Fitting a nanobody to a CdiI immunity protein domain

How can a binder cover a surface where oily and charged groups lie side by side? This mostly helical site mixes aromatic and aliphatic side chains with acidic and basic ones, and burying a charge costs energy unless a partner replaces the water it loses. The target is a CdiI immunity protein domain-containing protein from Nocardiopsaceae, possibly just one domain of it.

Target sequence: MDRDFREEFSHLTYFVEAYLHQDWGIEGGSIEEVMRSKRELAPVVPGIRSDAEKLLAESLSERALEDIFENTWGSGYEPGDATDGSWADALREIIDASLSVESTENT

Starting nanobody (VHH): QVQLVESGGGLVQAGDSLRLSCAASGRDFRILIMGWFRQAPGKERERVASILWIYGSTDYADSVKGRFTISRDNAKRTLYLQMNTLKPEDTAVYYCAALVAGSGYYWGQGTQVTVSS

Predicted starting complex, target first:
Amino acid sequence: MDRDFREEFSHLTYFVEAYLHQDWGIEGGSIEEVMRSKRELAPVVPGIRSDAEKLLAESLSERALEDIFENTWGSGYEPGDATDGSWADALREIIDASLSVESTENT
Amino acid sequence: QVQLVESGGGLVQAGDSLRLSCAASGRDFRILIMGWFRQAPGKERERVASILWIYGSTDYADSVKGRFTISRDNAKRTLYLQMNTLKPEDTAVYYCAALVAGSGYYWGQGTQVTVSS
Repeated sequence: MDRDFREEFSHLTYFVEAYLHQDWGIEGGSIEEVMRSKRELAPVVPGIRSDAEKLLAESLSERALEDIFENTWGSGYEPGDATDGSWADALREIIDASLSVESTENT
Repeated sequence: QVQLVESGGGLVQAGDSLRLSCAASGRDFRILIMGWFRQAPGKERERVASILWIYGSTDYADSVKGRFTISRDNAKRTLYLQMNTLKPEDTAVYYCAALVAGSGYYWGQGTQVTVSS
């Protein structure tokens, strides 16, 4: 594929590269906790959600999603024992956390 | 692969200003986040300010909000901290840190800031 996932999903790419590496759990126990604790990230959260929604809507195979996260974004994150081990579920978790954070910011 | 070198520290009087710089150098690196941290004697290192490199959004520790300003020059790969209205409690070694895509965190050697009353 000649797609530029880094450019096409720039907000999600940034979030994954900056916050979802091997050490992501050190500063928080969950994706939502990371998003809430990093106040400078707040203006980026709607873009992260939108990118994750668009990517999930493509209904890519788990192998294709794994290739994007590991090979394109260099993620050390593994949706293994703590989740049901799917990248689609990781995207859903990102979306749900983003919506939760955005809902709090709008009230 | 990435080296961070701080400069601009020194001895000043309360109420003075000081500007710290941190130059990042190396081959083929992308900065994701940079920040300033400080450690006073007998205390743990604490975050002073951070900036998302691409987006420019910033955050500050409450103790420095309104007095310190973090900024960056993307072309020079340089981070700045403008410190105004310095207080004796700002005395610390100030460290530059960078999160680099695919590489993790890098730290500078630190620069001493001493504020006398």

All structures and binding outcomes here are computed, not measured. Residues are numbered sequentially along each chain, not by an antibody scheme. Every mutation is in the binder, and each design is built on and compared with the best design so far.

Q: What does I33R/Y55F, spanning CDR1 and CDR2, do?

A: The pair is predicted to be beneficial and is carried forward. Ile33 only rested against the target's Tyr19. Arg33 packs against Ala18 and Tyr19, hydrogen-bonds to Tyr19 and the Ala18 backbone, and forms a salt bridge with Glu27, despite lying near Lys38. Phe55 keeps the tyrosine's contacts with the target's His11, Tyr14 and Val44. Elsewhere, the binder's Ser57, Leu99 and Tyr105 gain packing, while its Ser50 loses a hydrogen bond to Glu40. Neither mutation can take sole credit.

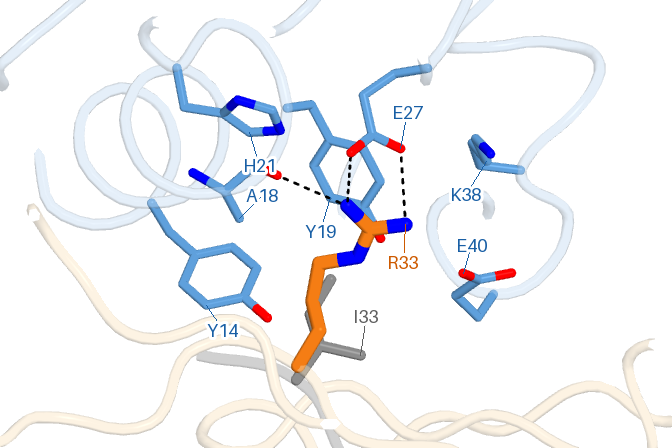
I33R is shown near Ala18, Tyr19 and Glu27, with the old side chain gray, the new one orange and target residues blue. Dashes in these pictures mark polar contacts in a single prediction; a bond that most other predictions lack is treated as absent in the text.

Q: How does R33V in CDR1 fare?

A: It is expected to hurt and is dropped. Valine merely grazes the target's Tyr14 and Tyr19, giving up arginine's hydrogen bonds and its salt bridge to Glu27. The binder's Ser50 regains its bond, but Leu52, Leu99 and Tyr105 lose packing. Position 33 appears to need reach and a polar tip.

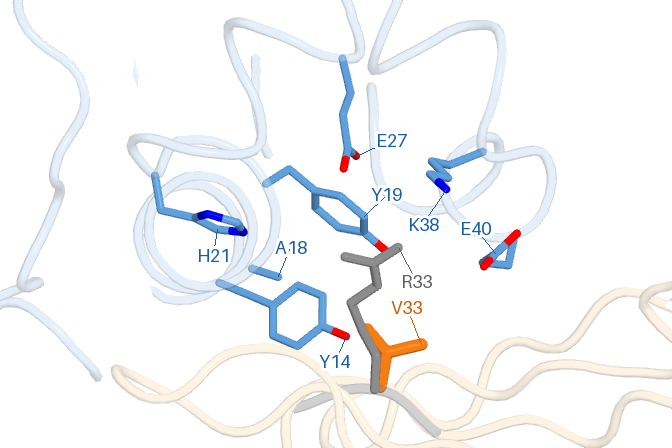
R33V is shown with the target's Ala18, Tyr19 and Glu27.

Q: What happens with F55V/S57I in CDR2?

A: This is predicted to be very damaging and is discarded. Phe55 lay against the target's His11, Tyr14 and Val44, while Ser57 touched Pro43 and hydrogen-bonded to the Glu40 backbone. The new complex cannot be modelled reliably, and the blame cannot be divided.

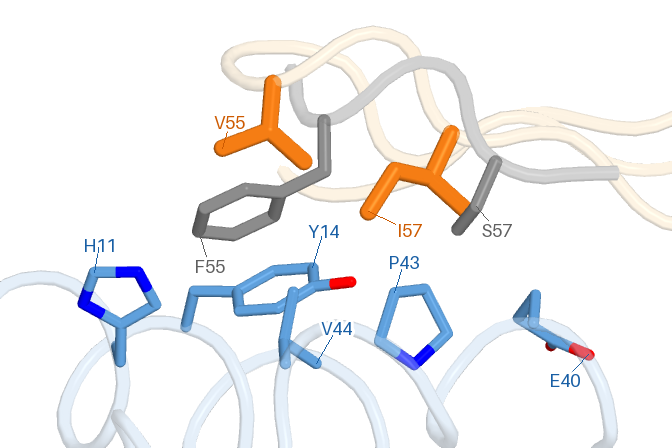
F55V/S57I is shown with the target's His11, Tyr14, Glu40, Pro43 and Val44.

Q: What about R33T/L52R, across CDR1 and CDR2?

A: The pair is predicted to diminish binding sharply and is set aside. No trustworthy binding arrangement emerges. Threonine is probably too short for Arg33's polar network, and Arg52 brings a charge where leucine packed against the target's Tyr14, Tyr19, Glu40 and Leu41. Either could be responsible.

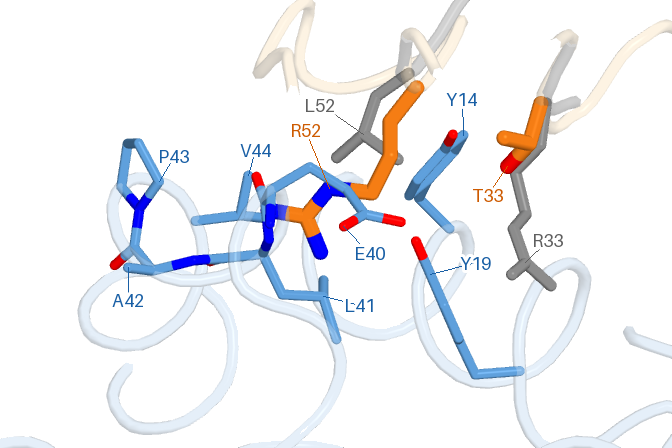
R33T/L52R is laid onto the earlier design's pose near the target's Tyr14, Tyr19, Glu40 and Leu41.

Q: What is the effect of T58H in CDR2?

A: It is predicted to be helpful and joins the best design so far. Threonine and histidine both only brush the target's Glu40, so the contacts do not explain the gain.

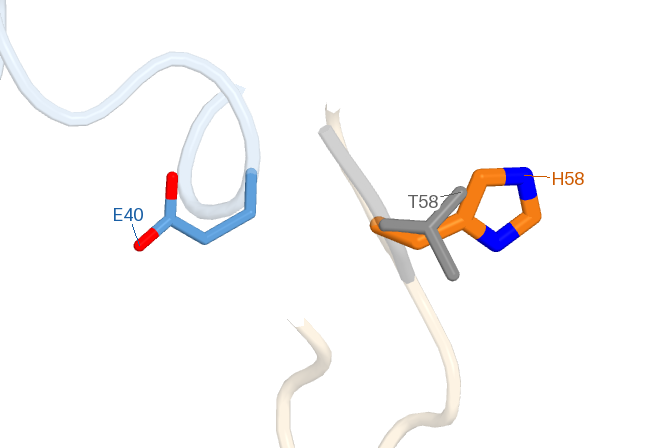
T58H is shown beside the target's Glu40.

Q: How does L99S in CDR3 turn out?

A: The mutation is predicted to be deleterious, so leucine stays. Leu99 packs against the target's Ala18 and His21, whereas serine hardly reaches Ala18. A small polar group probably leaves this patch poorly covered.

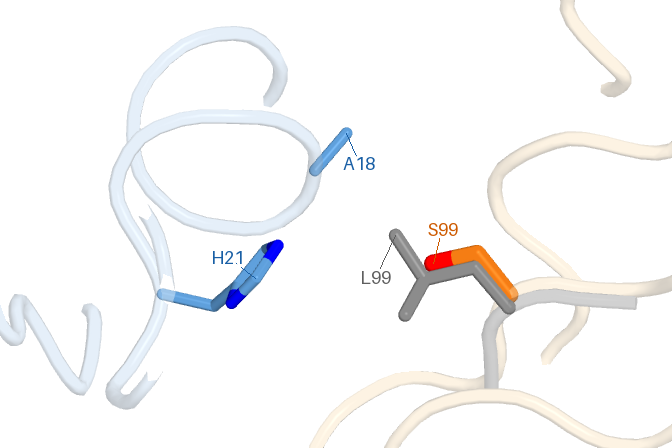
L99S is shown with the target's Ala18 and His21.

Q: What does Y105Q in CDR3 do?

A: It is expected to hurt badly and is not kept. Tyr105 both packs against the target's Ile26 and hydrogen-bonds to Glu27. With glutamine, the binder's placement becomes uncertain. An amide can form hydrogen bonds, but presumably cannot replace the ring's broad surface and reach.

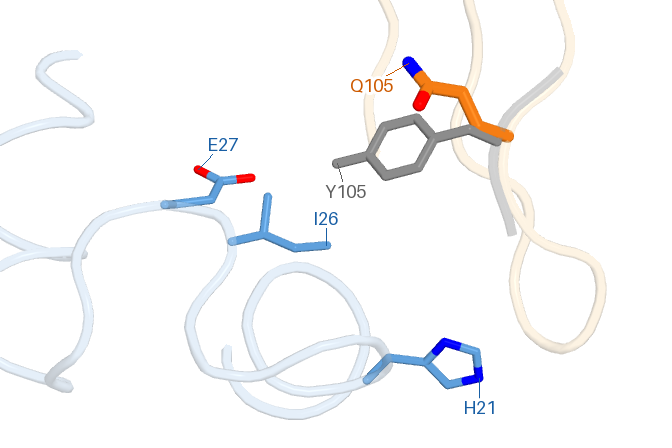
Y105Q is shown with the target's His21, Ile26 and Glu27.

Q: What follows from D59N in CDR2?

A: This design is predicted to be strongly deleterious, so aspartate remains. Asparagine still packs against the target's Arg39 and Glu40, but loses the salt bridge to Arg39. Since the shapes are so similar, that attraction apparently outweighs any repulsion between the aspartate and Glu40.

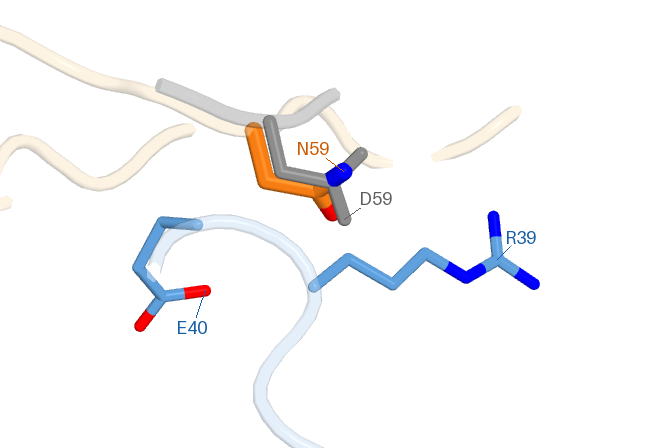
D59N is shown with the target's Arg39 and Glu40.

Q: How does S57I in CDR2 fare alone?

A: It is predicted to be harmful and is dropped. Isoleucine still touches the target's Pro43 but loses the hydrogen bond to the Glu40 backbone. The binder's Leu52 also loses contact with Tyr19 and Leu41, and its Asp59 stops packing against Glu40. The branched bulk may push the loop out of place.

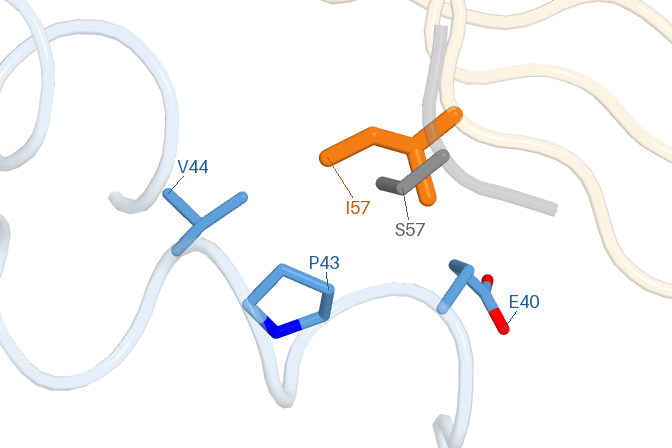
S57I is shown with the target's Glu40, Pro43 and Val44.

Q: What happens with F55I in CDR2?

A: A large drop in binding is predicted, and phenylalanine stays. Isoleucine meets the target's Tyr14 and Val44 but misses His11. The binder's Leu52 also leaves Leu41, and its Ser57 leaves Pro43. Hydrophobicity alone seems insufficient where a flat ring spanned the patch.

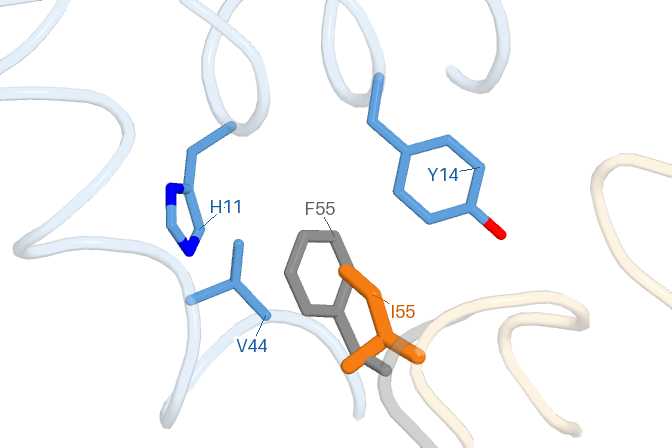
F55I is shown with the target's His11, Tyr14 and Val44.

Q: What is the effect of S57A in CDR2?

A: It is predicted to be neutral, and serine is retained. Alanine makes only glancing contact with the target's Glu40 and Pro43. The hydrogen bond to the Glu40 backbone therefore looks dispensable, suggesting that isoleucine's problem was its size or shape.

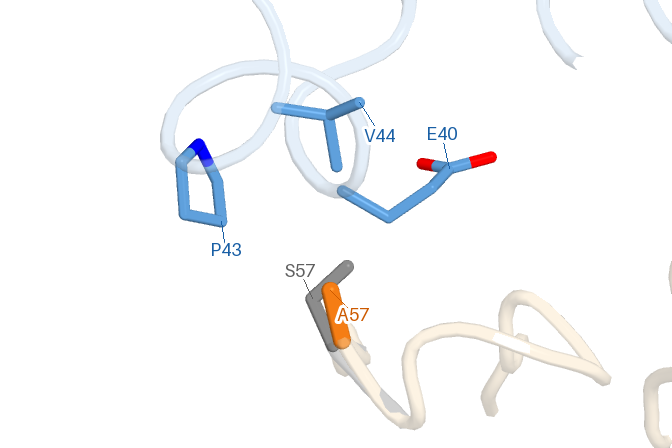
S57A is shown with the target's Glu40, Pro43 and Val44.

Q: How does Y105S in CDR3 turn out?

A: The change is predicted to be severely damaging and is discarded. Serine hydrogen-bonds to the target's Trp24 but gives up Ile26 and Glu27. The binder's Leu32 also loses packing against Tyr14, and its Ser57 against Pro43. As with glutamine, a polar group seems a poor substitute for the whole tyrosine.

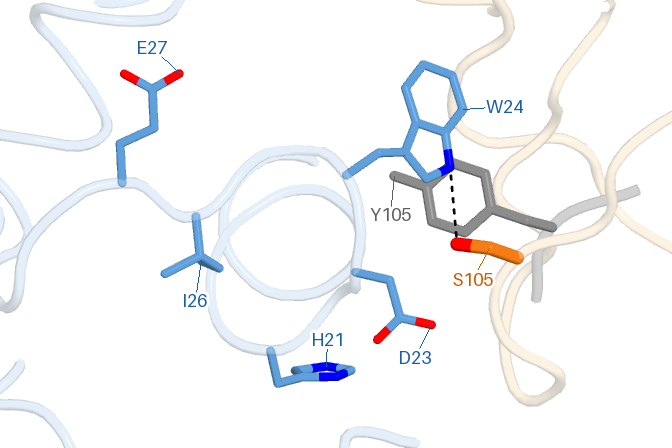
Y105S is shown with the target's Trp24, Ile26 and Glu27.

Q: What does I54P in CDR2 do?

A: It is predicted to boost binding and is carried forward. Proline packs against the target's Tyr14, as isoleucine did, while the binder's Leu52 loses its Tyr19 contact. The contacts offer no explanation, though proline may stiffen the loop in a useful shape.

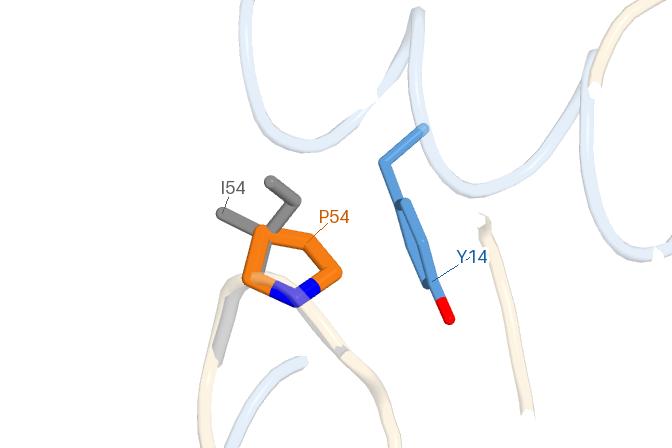
I54P is shown beside the target's Tyr14.

Q: What about L52W in CDR2?

A: This is predicted to be very harmful, so leucine is kept. Leu52 fits among the target's Tyr14, Glu40 and Leu41, and tryptophan yields no dependable model of the complex. The space may be too tight for a larger residue, which would also fit the earlier design containing Arg52.

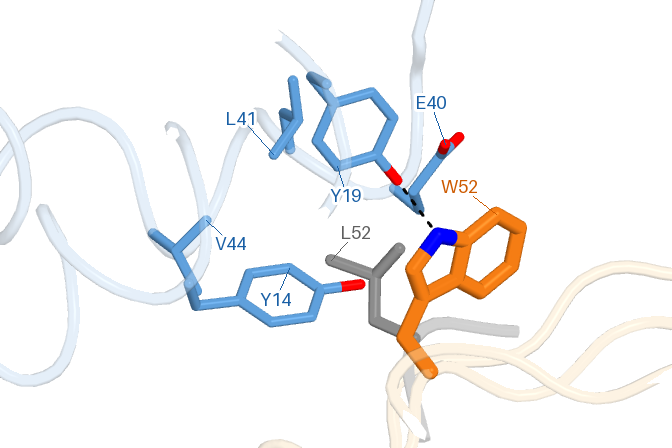
L52W is shown with the target's Tyr14, Glu40 and Leu41.

Q: What follows from R30D in CDR1?

A: Binding is predicted to diminish, and arginine stays. Arg30 forms a salt bridge with the target's Glu17, although the target's Arg6 is close. Aspartate makes no lasting contact with either. It is probably too short to pair with Arg6, and may be repelled by Glu17.

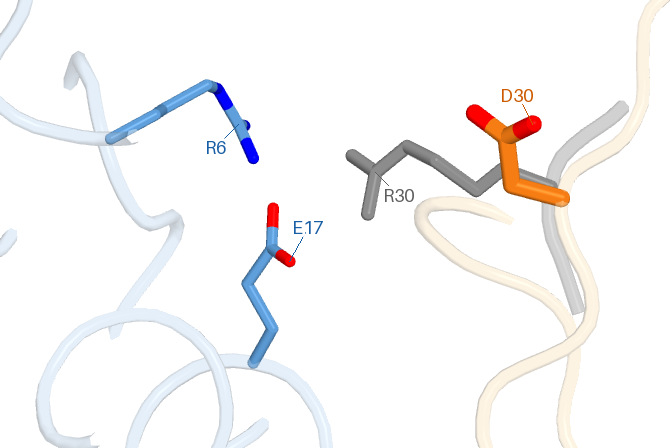
R30D is shown with the target's Arg6 and Glu17.

Q: How does F55M in CDR2 fare?

A: It is expected to hurt and is set aside. Like isoleucine, methionine retains the target's Tyr14 and Val44 but loses His11, and the binder's Ser57 comes off Pro43. Flexibility may explain its milder penalty, but a ring still seems to fit best.

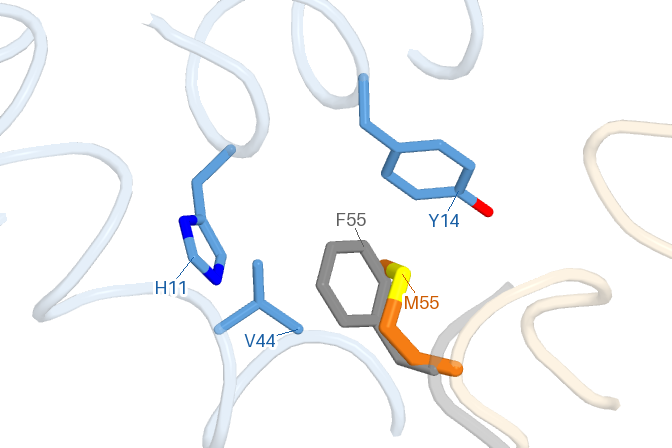
F55M is shown with the target's His11, Tyr14 and Val44.

Q: What happens with R30Y/L32R in CDR1?

A: The pair is predicted to be highly deleterious and is dropped. Arg30 paired with the target's Glu17, while Leu32 packed against Tyr14, Glu17 and Ala18 and hydrogen-bonded to Tyr14 through the backbone. The new design has no reliably modelled position. Losing the salt bridge, burying a charge, or both could account for this.

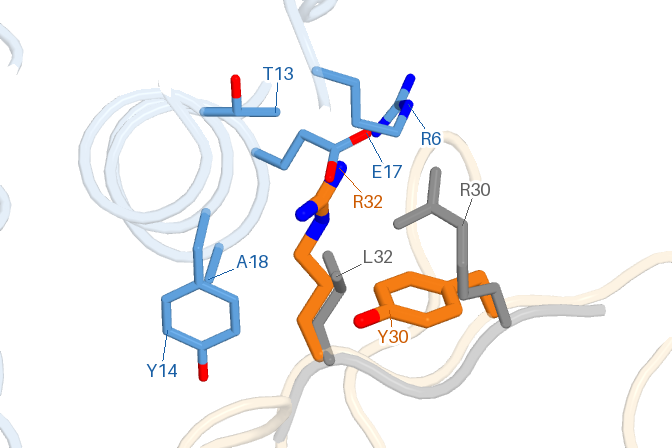
R30Y/L32R is laid onto the earlier design's pose near the target's Arg6, Tyr14, Glu17 and Ala18.

Q: What is the effect of S50R in CDR2?

A: It is predicted to be damaging and is not adopted. Serine's hydrogen bond to the target's Glu40, present again in the best design so far, becomes a salt bridge, but the new charge lies near Lys38. The binder's Arg33 also loses its packing against Ala18 and its hydrogen bond to Tyr19. Crowding and repulsion probably cost more than the bridge returns.

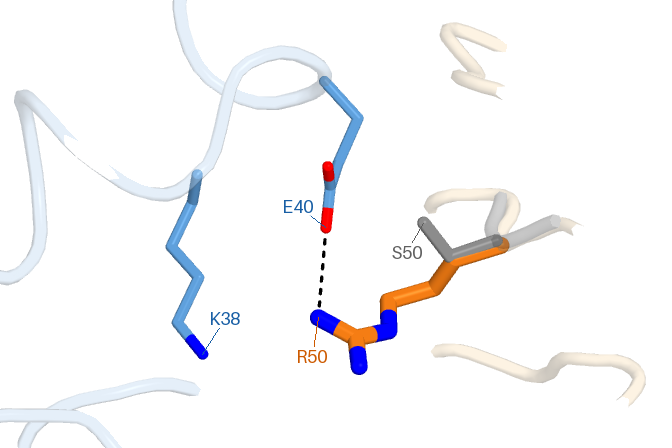
S50R is shown with the target's Lys38 and Glu40.

The best design overall carries I33R/I54P/Y55F/T58H. It has a confidently modelled interface and is predicted to bind far better than the starting nanobody.

Final sequence: QVQLVESGGGLVQAGDSLRLSCAASGRDFRILRMGWFRQAPGKERERVASILWPFGSHDYADSVKGRFTISRDNAKRTLYLQMNTLKPEDTAVYYCAALVAGSGYYWGQGTQVTVSS

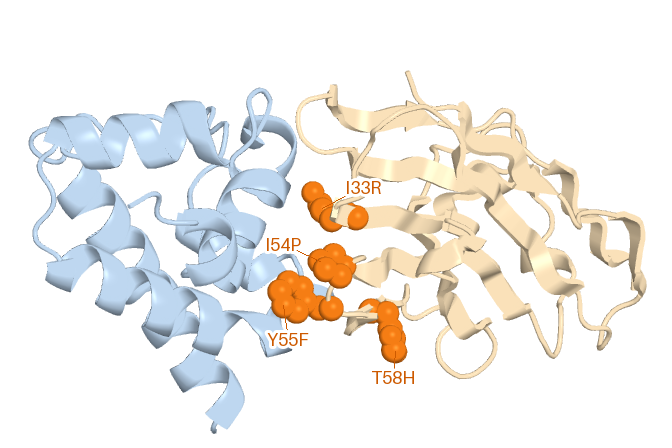
The final complex is shown with the target pale blue, the binder pale orange and the side chains that differ from the start as orange spheres.

For this target, the predictions favor well-fitted nonpolar packing combined with specific charge pairs. The binder's Leu32, Leu52, Pro54 and aromatic Phe55 gather around the target's Tyr14, with Phe55 extending to His11 and Val44. In CDR3, Leu99 covers the target's Ala18 and His21, and Tyr105 supplies a ring for Ile26 and a hydroxyl for Glu27.

The favored charges on the binder are Arg30 opposite Glu17, Arg33 opposite Glu27 and Asp59 opposite Arg39. The target's Arg39 also makes a backbone hydrogen bond with framework Tyr60 and a salt bridge with framework Asp62, neither of which was varied. Small residues suit binder positions 50 and 57, and histidine is preferred to threonine at 58 for reasons that remain unclear.

The predictions argue against shortening Arg33, shrinking Leu99, removing the rings at 55 or 105, neutralizing Asp59, reversing the charge at 30, or adding bulk at 50, 52 or 57. A new hydrogen bond or salt bridge should be weighed against the contacts it displaces.